Antibody side-chain swaps against a DUF507 protein

The target is a DUF507 domain-containing protein from unclassified Nitrospirota, possibly a single domain of it: MRVSRGFVRHAAQLLVGSLQKKGMIEPPGDPGAVAGAVEKAMIDDLSVEDRLNAEVREILKAYEAEIERGRLDYHTLFSKTKQKLARERNLVL

The starting antibody Fv, with heavy and light chains each numbered sequentially: VH: EVQLVESGGALVQPGRSLRLSCAASGFTFGDYEMHWVRQAPGKGLEWVSGIYDGSIYIGYADSVKGRFTISRDNAKNSLYLQVNSLRAEDTALYYCVKFVLTFSPGSGELINEAYWGQGTLVTVSS VL: DIVMTQFPLSLPVTPGEPASISCRSSQSSDNPLLKIDVDWYLQKPGQSPQLLIYLNSNRSSGVPDRFSGSGSGTDFTLKISRVEAEDVGVYYCMQRVYGTTFGQGTRLEIK

Modelled complex:
């Protein structure tokens, strides 16, 4: 994830403010709580790929010796494993 | 545009060494695995060696293991192949190749791309 | 090491007729993560190889739809529904799961 939490927080605040000005969400209520909920959803969404990548790296540790010997191609296995996991879990990122 | 330009090929005697170079442009060089593939005159393609960013994973074909060394300089966007103890069977056009297989999380698709240079000729003759 | 075997090695074709090229791998795996997928390249006379088909069946950008690929396990096929003069060259299959390995090539020529 190449986006800071501070940037995400600011983006969430701008989004909520814009939607309120356009009348697409109700102004009454706690604007800070709405922005906080949007921020959390954005962070969770952006973090899914990072967690997927970490899981793929963990799975590929079992093949480390053959990869170091050049018997298996790391990047091919990484990309294919990532696709397999994403499909099995119905992830939309 | 991705461009790969090989150099350093020459006519040499058996047992000699050469250093092949590949100058890369049009992409973030350090993010991608890079490869050497060779083709003897009138023959098919043979993968020689590959290197990932940071040199963590390096592979060699059995026919060149112990004699050839792949390396890269990410600051110079350059790939190298040191070819030692050259034999007549090493005579070939040596291609610098960018093989790319990426997963797009948004679409769930794997996308493959490949870019080849024009090659640099190594001739080993007594 | 894995071997990718192509057949035929030479393929003379009459323009307008279909062509089919086979590629067979010497090994496979019960592990689904290690399944072989094949890419197909065309090397036209005097040129560097060009990617045609990747991951068995996906056409690379700009490749005409008369080219198609199929296969799984150890057996893979490239088909050209109607050969044209520009299709002349040497076709290679390649796998990248067990290192990187090319087939021997199939030379397609116009009769």
């Amino acid at each position: 994830m190449r986006v800071s939490r501070g940037f995400v927080r600011h983006a969430a605040q701008l989004l909520v403010g814009s939607l309120q000005k356009k009348g697409m969400i109700e102004p009454p209520g706690d604007p800070g709580a709405v922005a906080g909920a949007v921020e959390k959803a954005m962070i969770d969404d952006l973090s899914v790929e990072d967690r997927l990548n970490a899981e793929v790296r963990e799975i590929l540790k079992a093949y480390e010796a053959e990869i170091e010997r050049g018997r298996l191609d790391y990047h091919t296995l990484f990309s294919k494993t990532k696709q397999k996991l994403a499909r099995e879990r119905n992830l939309v990122l | 545009e991705v461009q790969l330009v090989e150099s350093g090929g020459a006519l040499v005697q058996p047992g000699r060494s050469l250093r092949l170079s590949c100058a890369a442009s049009g992409f973030t060089f350090g993010d991608y695995e890079m490869h050497w593939v060779r083709q003897a005159p009138g023959k098919g393609l043979e993968w020689v060696s590959g290197i990932y960013d940071g040199s963590i994973y390096i592979g060699y074909a059995d026919s060149v293991k112990g004699r050839f060394t792949i390396s890269r300089d990410n600051a110079k966007n350059s790939l190298y192949l040191q070819v030692n103890s050259l034999r007549a069977e090493d005579t070939a056009l040596y291609y610098c190749v960018k093989f790319v297989l990426t997963f797009s999380p948004g679409s769930g698709e794997l996308i493959n791309e490949a870019y080849w240079g024009q090659g640099t000729l190594v001739t080993v003759s007594s | 090491d894995i071997v990718m075997t192509q057949f035929p090695l030479s393929l003379p074709v009459t323009p307008g007729e279909p062509a089919s090229i086979s590629c067979r791998s010497s090994q496979s795996s019960d592990n689904p993560l290690l399944k072989i997928d094949v890419d197909w390249y065309l090397q036209k006379p005097g040129q560097s190889p060009q990617l045609l088909i990747y991951l068995n069946s996906n056409r690379s950008s700009g490749v005409p739809d008369r080219f198609s690929g199929s296969g799984s396990g150890t057996d893979f096929t490239l088909k050209i529904s109607r050969v044209e003069a520009e299709d002349v060259g040497v076709y290679y299959c390649m796998q990248r799961v067990y290192g990187t390995t090319f087939g021997q090539g199939t030379r397609l020529e116009i009769k």

All structures and outcomes here come from computation, and no affinity has been measured.

What happens with Y to D at heavy position 57, D to R at light 37 and G to N at light 99? Heavy Y57 rests against target I67, E68 and Y74, light D37 forms a salt bridge with target K80, and light G99 shares a backbone hydrogen bond with target R71. Predicted affinity decreases sharply, and the variant cannot be placed reliably. Putting like charges near target E68 and K80 may be responsible, though the swaps cannot be judged separately.

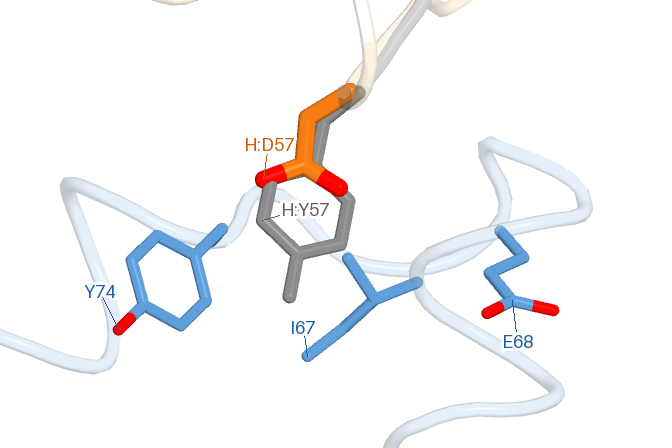
Heavy Y to D at 57, overlaid on the earlier pose by target I67, E68 and Y74, with the old side chain gray, the new orange and the target blue. Each close-up shows one of several predicted models, with close polar atoms joined by dashes; a bond that most other predictions lack is treated as absent in the text.

How about S to G at heavy position 104? This CDR-H3 serine has no lasting contact with the target. Predicted affinity holds level. The glycine makes none either, and the loop loses contact with target A86 and L93, which suggests that those peripheral contacts matter little. The swap is not kept.

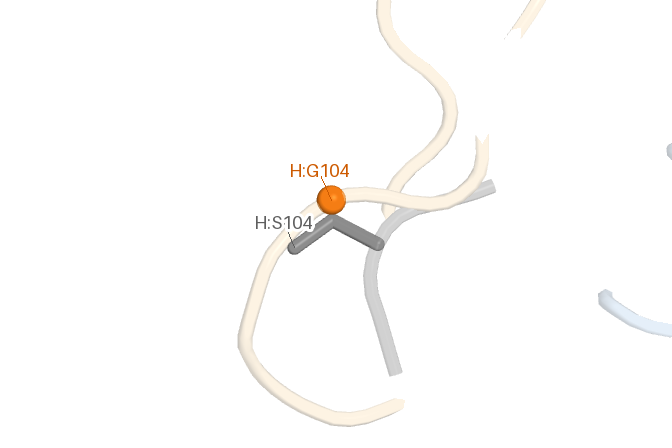
Heavy S to G at 104, with no target residue near enough to draw.

What does Y to W at heavy position 52 do? The tyrosine lies against target H75. Binding is predicted to stay much the same, so tyrosine remains. The larger ring also reaches target Y74, but extra aromatic contact here apparently adds little.

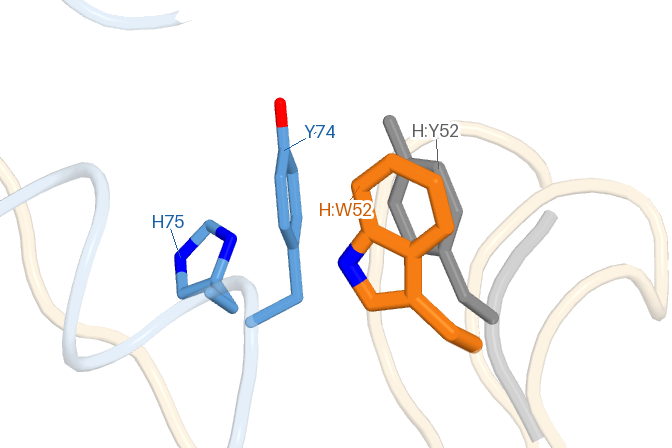
Heavy Y to W at 52, with target Y74 and H75.

What comes of Y to L at heavy position 57, G to D at heavy 108 and L to T at heavy 110? Y57 covers target I67, E68 and Y74, the G108 backbone hydrogen-bonds to target Q83, and L110 sits against target S79, K80 and Q83. The set is expected to hurt badly, leaving no trustworthy pose. Smaller side chains at 57 and 110 may leave gaps, and aspartate may restrict the loop.

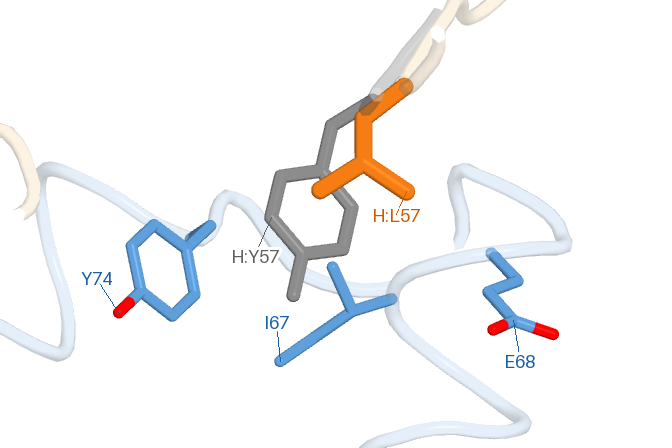
Heavy Y to L at 57, overlaid on the earlier pose by target I67, E68 and Y74.

How does V to L at light position 97 fare? This CDR-L3 valine engages the target only through a backbone hydrogen bond with D73. The swap is predicted to strengthen binding, and the variant becomes the working design. Leucine keeps that bond and also nestles against target L72, T76 and L77. Its extra reach probably lets it bury a largely nonpolar patch that valine misses.

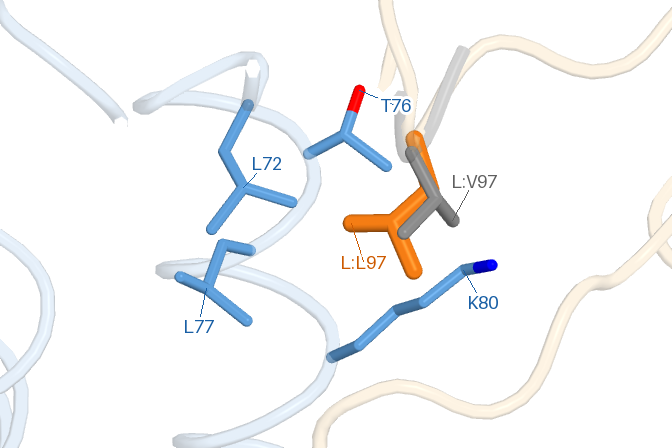
Light V to L at 97, with target L72, T76, L77 and K80.

And Y to G next door, at light position 98? The tyrosine leans on target L72. Predicted affinity decreases steeply, and no dependable pose emerges. This swap comes alone, so the loss belongs to it. Glycine likely uncovers the target leucine and may loosen the loop that bonds to the target's backbone.

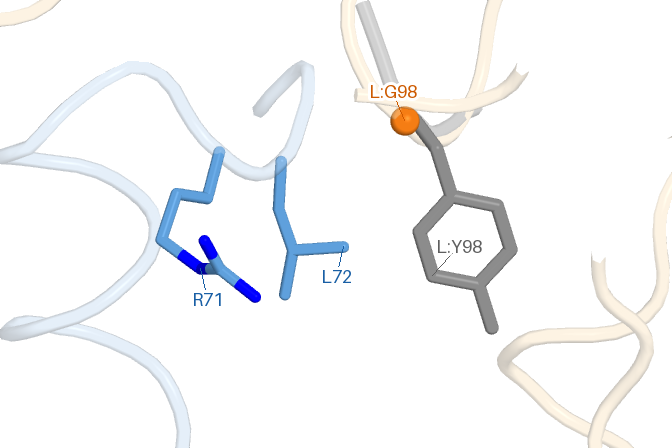
Light Y to G at 98, with target R71 and L72.

What follows from L to E at heavy position 101, E to W at heavy 109 and L to Y at light 33? Heavy L101 contacts target T76 and S79, heavy E109 grazes target Q83 and R87, and light L33 fits against target T81 and K84. Together they are predicted to weaken binding greatly, and the complex becomes uncertain. A buried charge at 101 or crowding by either new ring could explain it.

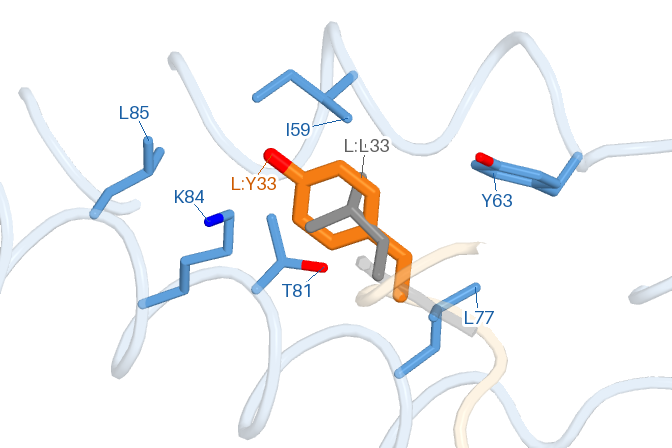
Light L to Y at 33, with target I59, Y63, L77, T81, K84 and L85.

What is the effect of E to K at heavy position 33? This CDR-H1 glutamate sits near target D73, which is also negative. The swap is expected neither to help nor to hurt, and is set aside. Lysine does form a salt bridge with D73, but the cost of drawing both charges out of water may cancel the attraction.

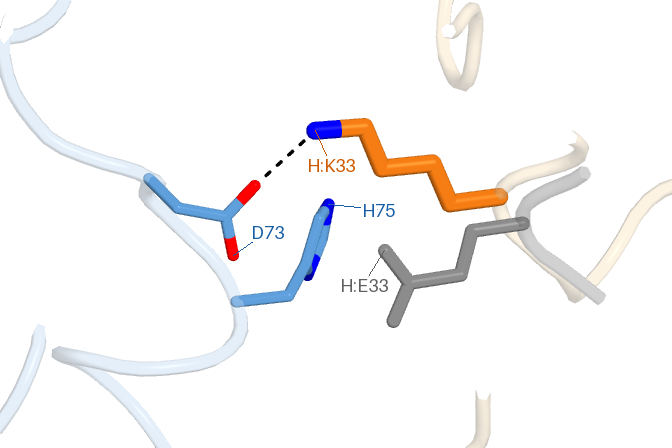
Heavy E to K at 33, with target D73 and H75.

What about Y to E at heavy position 52, L to Y at heavy 101 and R to T at light 96? Heavy Y52 touches target H75, and heavy L101 touches target T76 and S79. Light R96 has a salt bridge to target D73 and a backbone hydrogen bond with target T76. Predicted affinity increases, and all three swaps enter the working design. E52 has no stable contact and Y101 only brushes T76 and S79, while T96 gives up the salt bridge, keeps the backbone bond and adds a hydrogen bond to T76. A compact polar side chain may suit that spot, but the contacts do not fully explain the gain, and no swap can take sole credit.

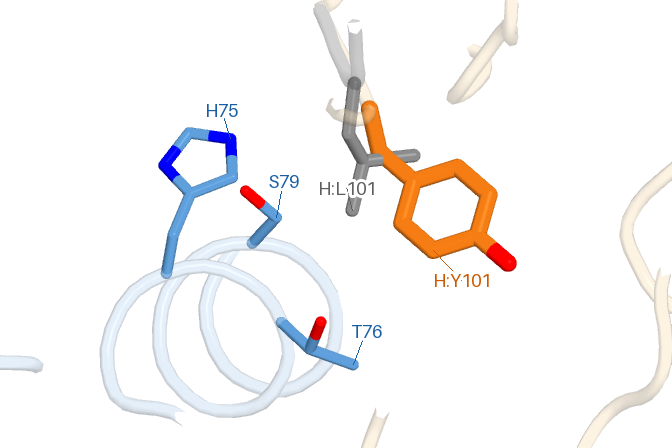
Heavy L to Y at 101, with target H75, T76 and S79.

Where do L to Q at heavy position 110, L to F at light 33 and L to R at light 97 lead? These leucines lie along one target helix: heavy L110 on S79, K80 and Q83, light L33 on T81 and K84, and light L97 on T76 and L77, as well as nearby L72. The variant is expected to hurt severely, and its placement is unreliable. Plausibly, glutamine and arginine spoil nonpolar packing, arginine repels target K80, or phenylalanine is too bulky.

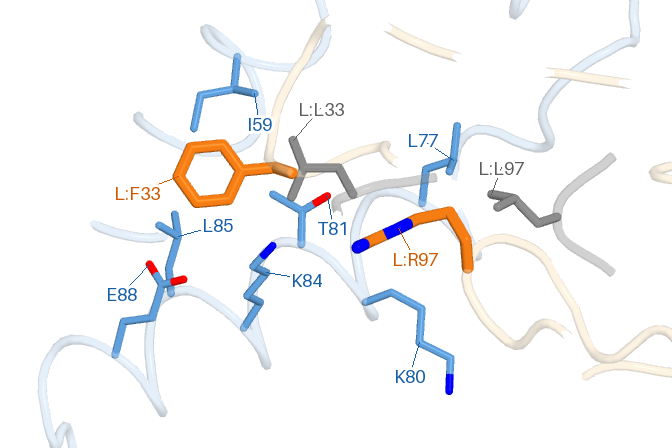
Light L to F at 33 and L to R at 97, with target I59, L77, K80, T81, K84, L85 and E88.

What results from S to G at heavy position 104 with N to D at light 31 and K to Q at light 35? Heavy S104 now skims target L93, light N31 hydrogen-bonds to target Y63, and the light K35 backbone bonds to target K80. The combination is expected to help and is carried into the working design. D31 keeps its bond and also presses against Y63, Q35 keeps the backbone bond, and G104 still only skims L93. Heavy L110 gains a backbone hydrogen bond with target Q83, while heavy F103 leaves target S79. Since the glycine alone made no difference earlier, the light swaps may matter more, perhaps by making CDR-L1 more negative near target K80 and K84.

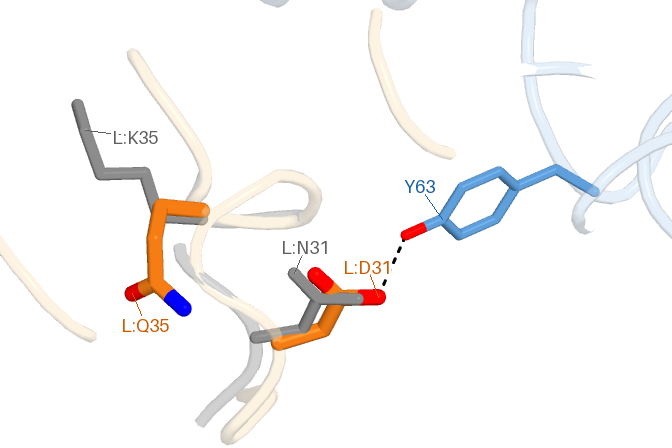
Light N to D at 31 and K to Q at 35, with target Y63.

How does the design respond to G to D at heavy position 54, I to S at heavy 56 and S to D at light 60? None of the old residues is in regular contact with the target. Predicted affinity is essentially unchanged, and the swaps are dropped. The new residues also stay clear of the target, which probably explains it, although heavy E52 picks up a hydrogen bond to target H75.

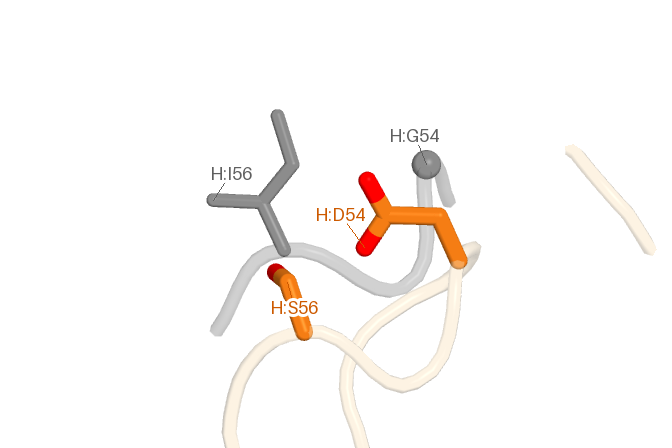
Heavy G to D at 54 and I to S at 56, with no target residue in drawing range.

And I to S at heavy position 56 by itself? The isoleucine lies in CDR-H2, off the contact surface. Binding is again predicted to be about the same, and isoleucine stays. Serine does not engage the target either, so the choice seems to matter little.

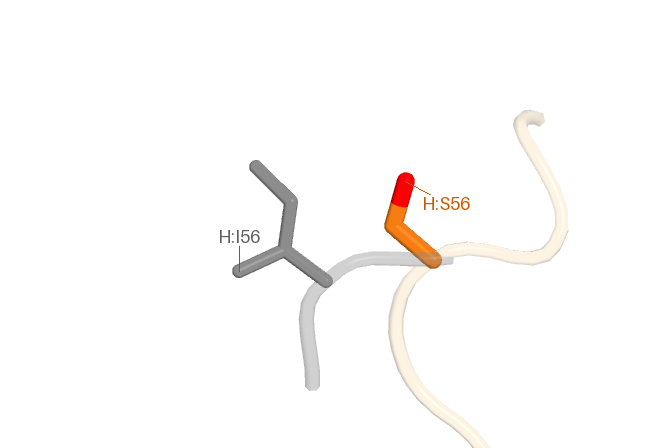
Heavy I to S at 56, with no target residue close enough to show.

What does G to E at heavy position 108 bring? The glycine now makes only glancing contact with target Q83, R87, L91 and L93. Predicted affinity hardly moves, and the swap is not adopted. Glutamate settles against target A86 and R87 without forming a salt bridge, and packing at this edge seems to count for little.

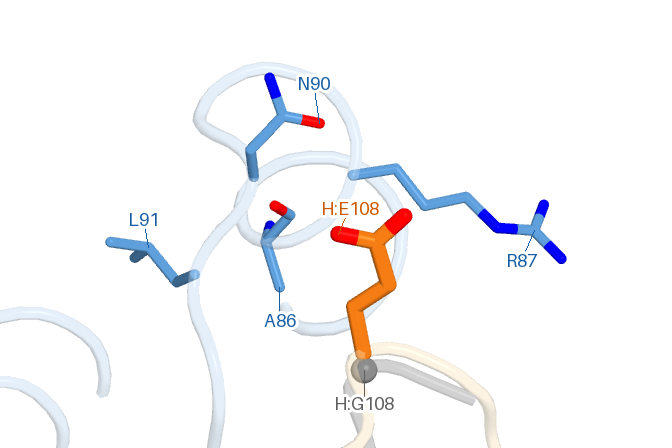
Heavy G to E at 108, with target A86, R87, N90 and L91.

What happens with L to I at heavy position 110, D to Y at light 37 and T to I at light 96? Heavy L110 lies over target S79, K80 and Q83, with a backbone bond to Q83. Light D37 pairs with target K80, and light T96 touches and hydrogen-bonds to target T76. These swaps are predicted to weaken binding markedly, with no credible pose. Tyrosine cannot supply the salt bridge, isoleucine lacks threonine's hydroxyl, and different branching at 110 may fit poorly; any of these could contribute.

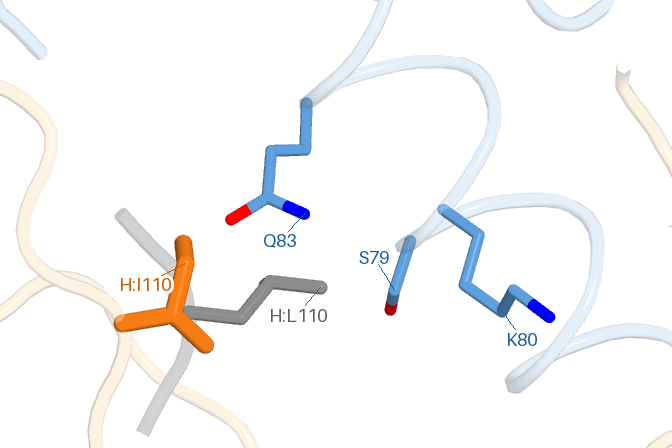
Heavy L to I at 110, overlaid on the earlier pose by target S79, K80 and Q83.

The best design overall carries heavy E52, Y101 and G104 with light D31, Q35, T96 and L97. It is predicted to bind far more strongly than the start, though its modelled interface is only moderately certain.

Its sequence is: VH: EVQLVESGGALVQPGRSLRLSCAASGFTFGDYEMHWVRQAPGKGLEWVSGIEDGSIYIGYADSVKGRFTISRDNAKNSLYLQVNSLRAEDTALYYCVKFVYTFGPGSGELINEAYWGQGTLVTVSS VL: DIVMTQFPLSLPVTPGEPASISCRSSQSSDDPLLQIDVDWYLQKPGQSPQLLIYLNSNRSSGVPDRFSGSGSGTDFTLKISRVEAEDVGVYYCMQTLYGTTFGQGTRLEIK

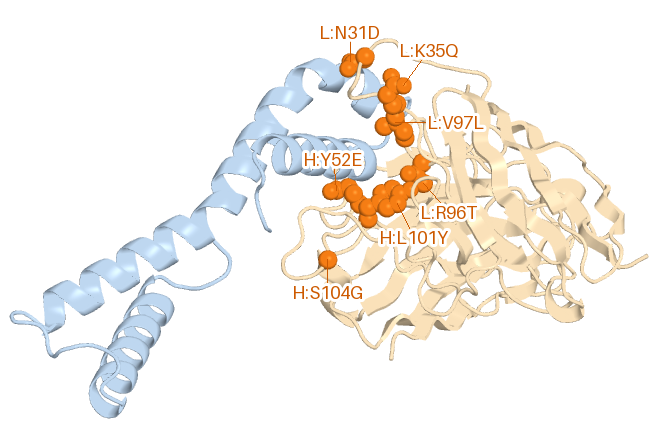
The final complex, with the target pale blue, the binder pale orange and side chains that differ from the start as orange spheres.

What does this target want from a binder? The predictions favor nonpolar cover around target L72 and L77, supplied by light L34, L97 and Y98. The clearest evidence is that leucine outdoes valine at light 97 and tyrosine far outdoes glycine at 98. They also favor keeping leucines at light 33 and heavy 110 along the target helix, tyrosine at heavy 57 over target I67 and Y74, and aspartate at light 37 facing target K80, although these are only changed in groups. Compact hydrogen-bonding partners appear to suit target Y63 and T76, as with light D31 and T96.

The predictions argue against stripping the side chain from light 98 and, less certainly, against putting charge on the nonpolar contacts, rings at light 33 or positive residues near target K80. A new salt bridge to target D73, a larger ring at heavy 52 and changes at the fringe bring no expected gain.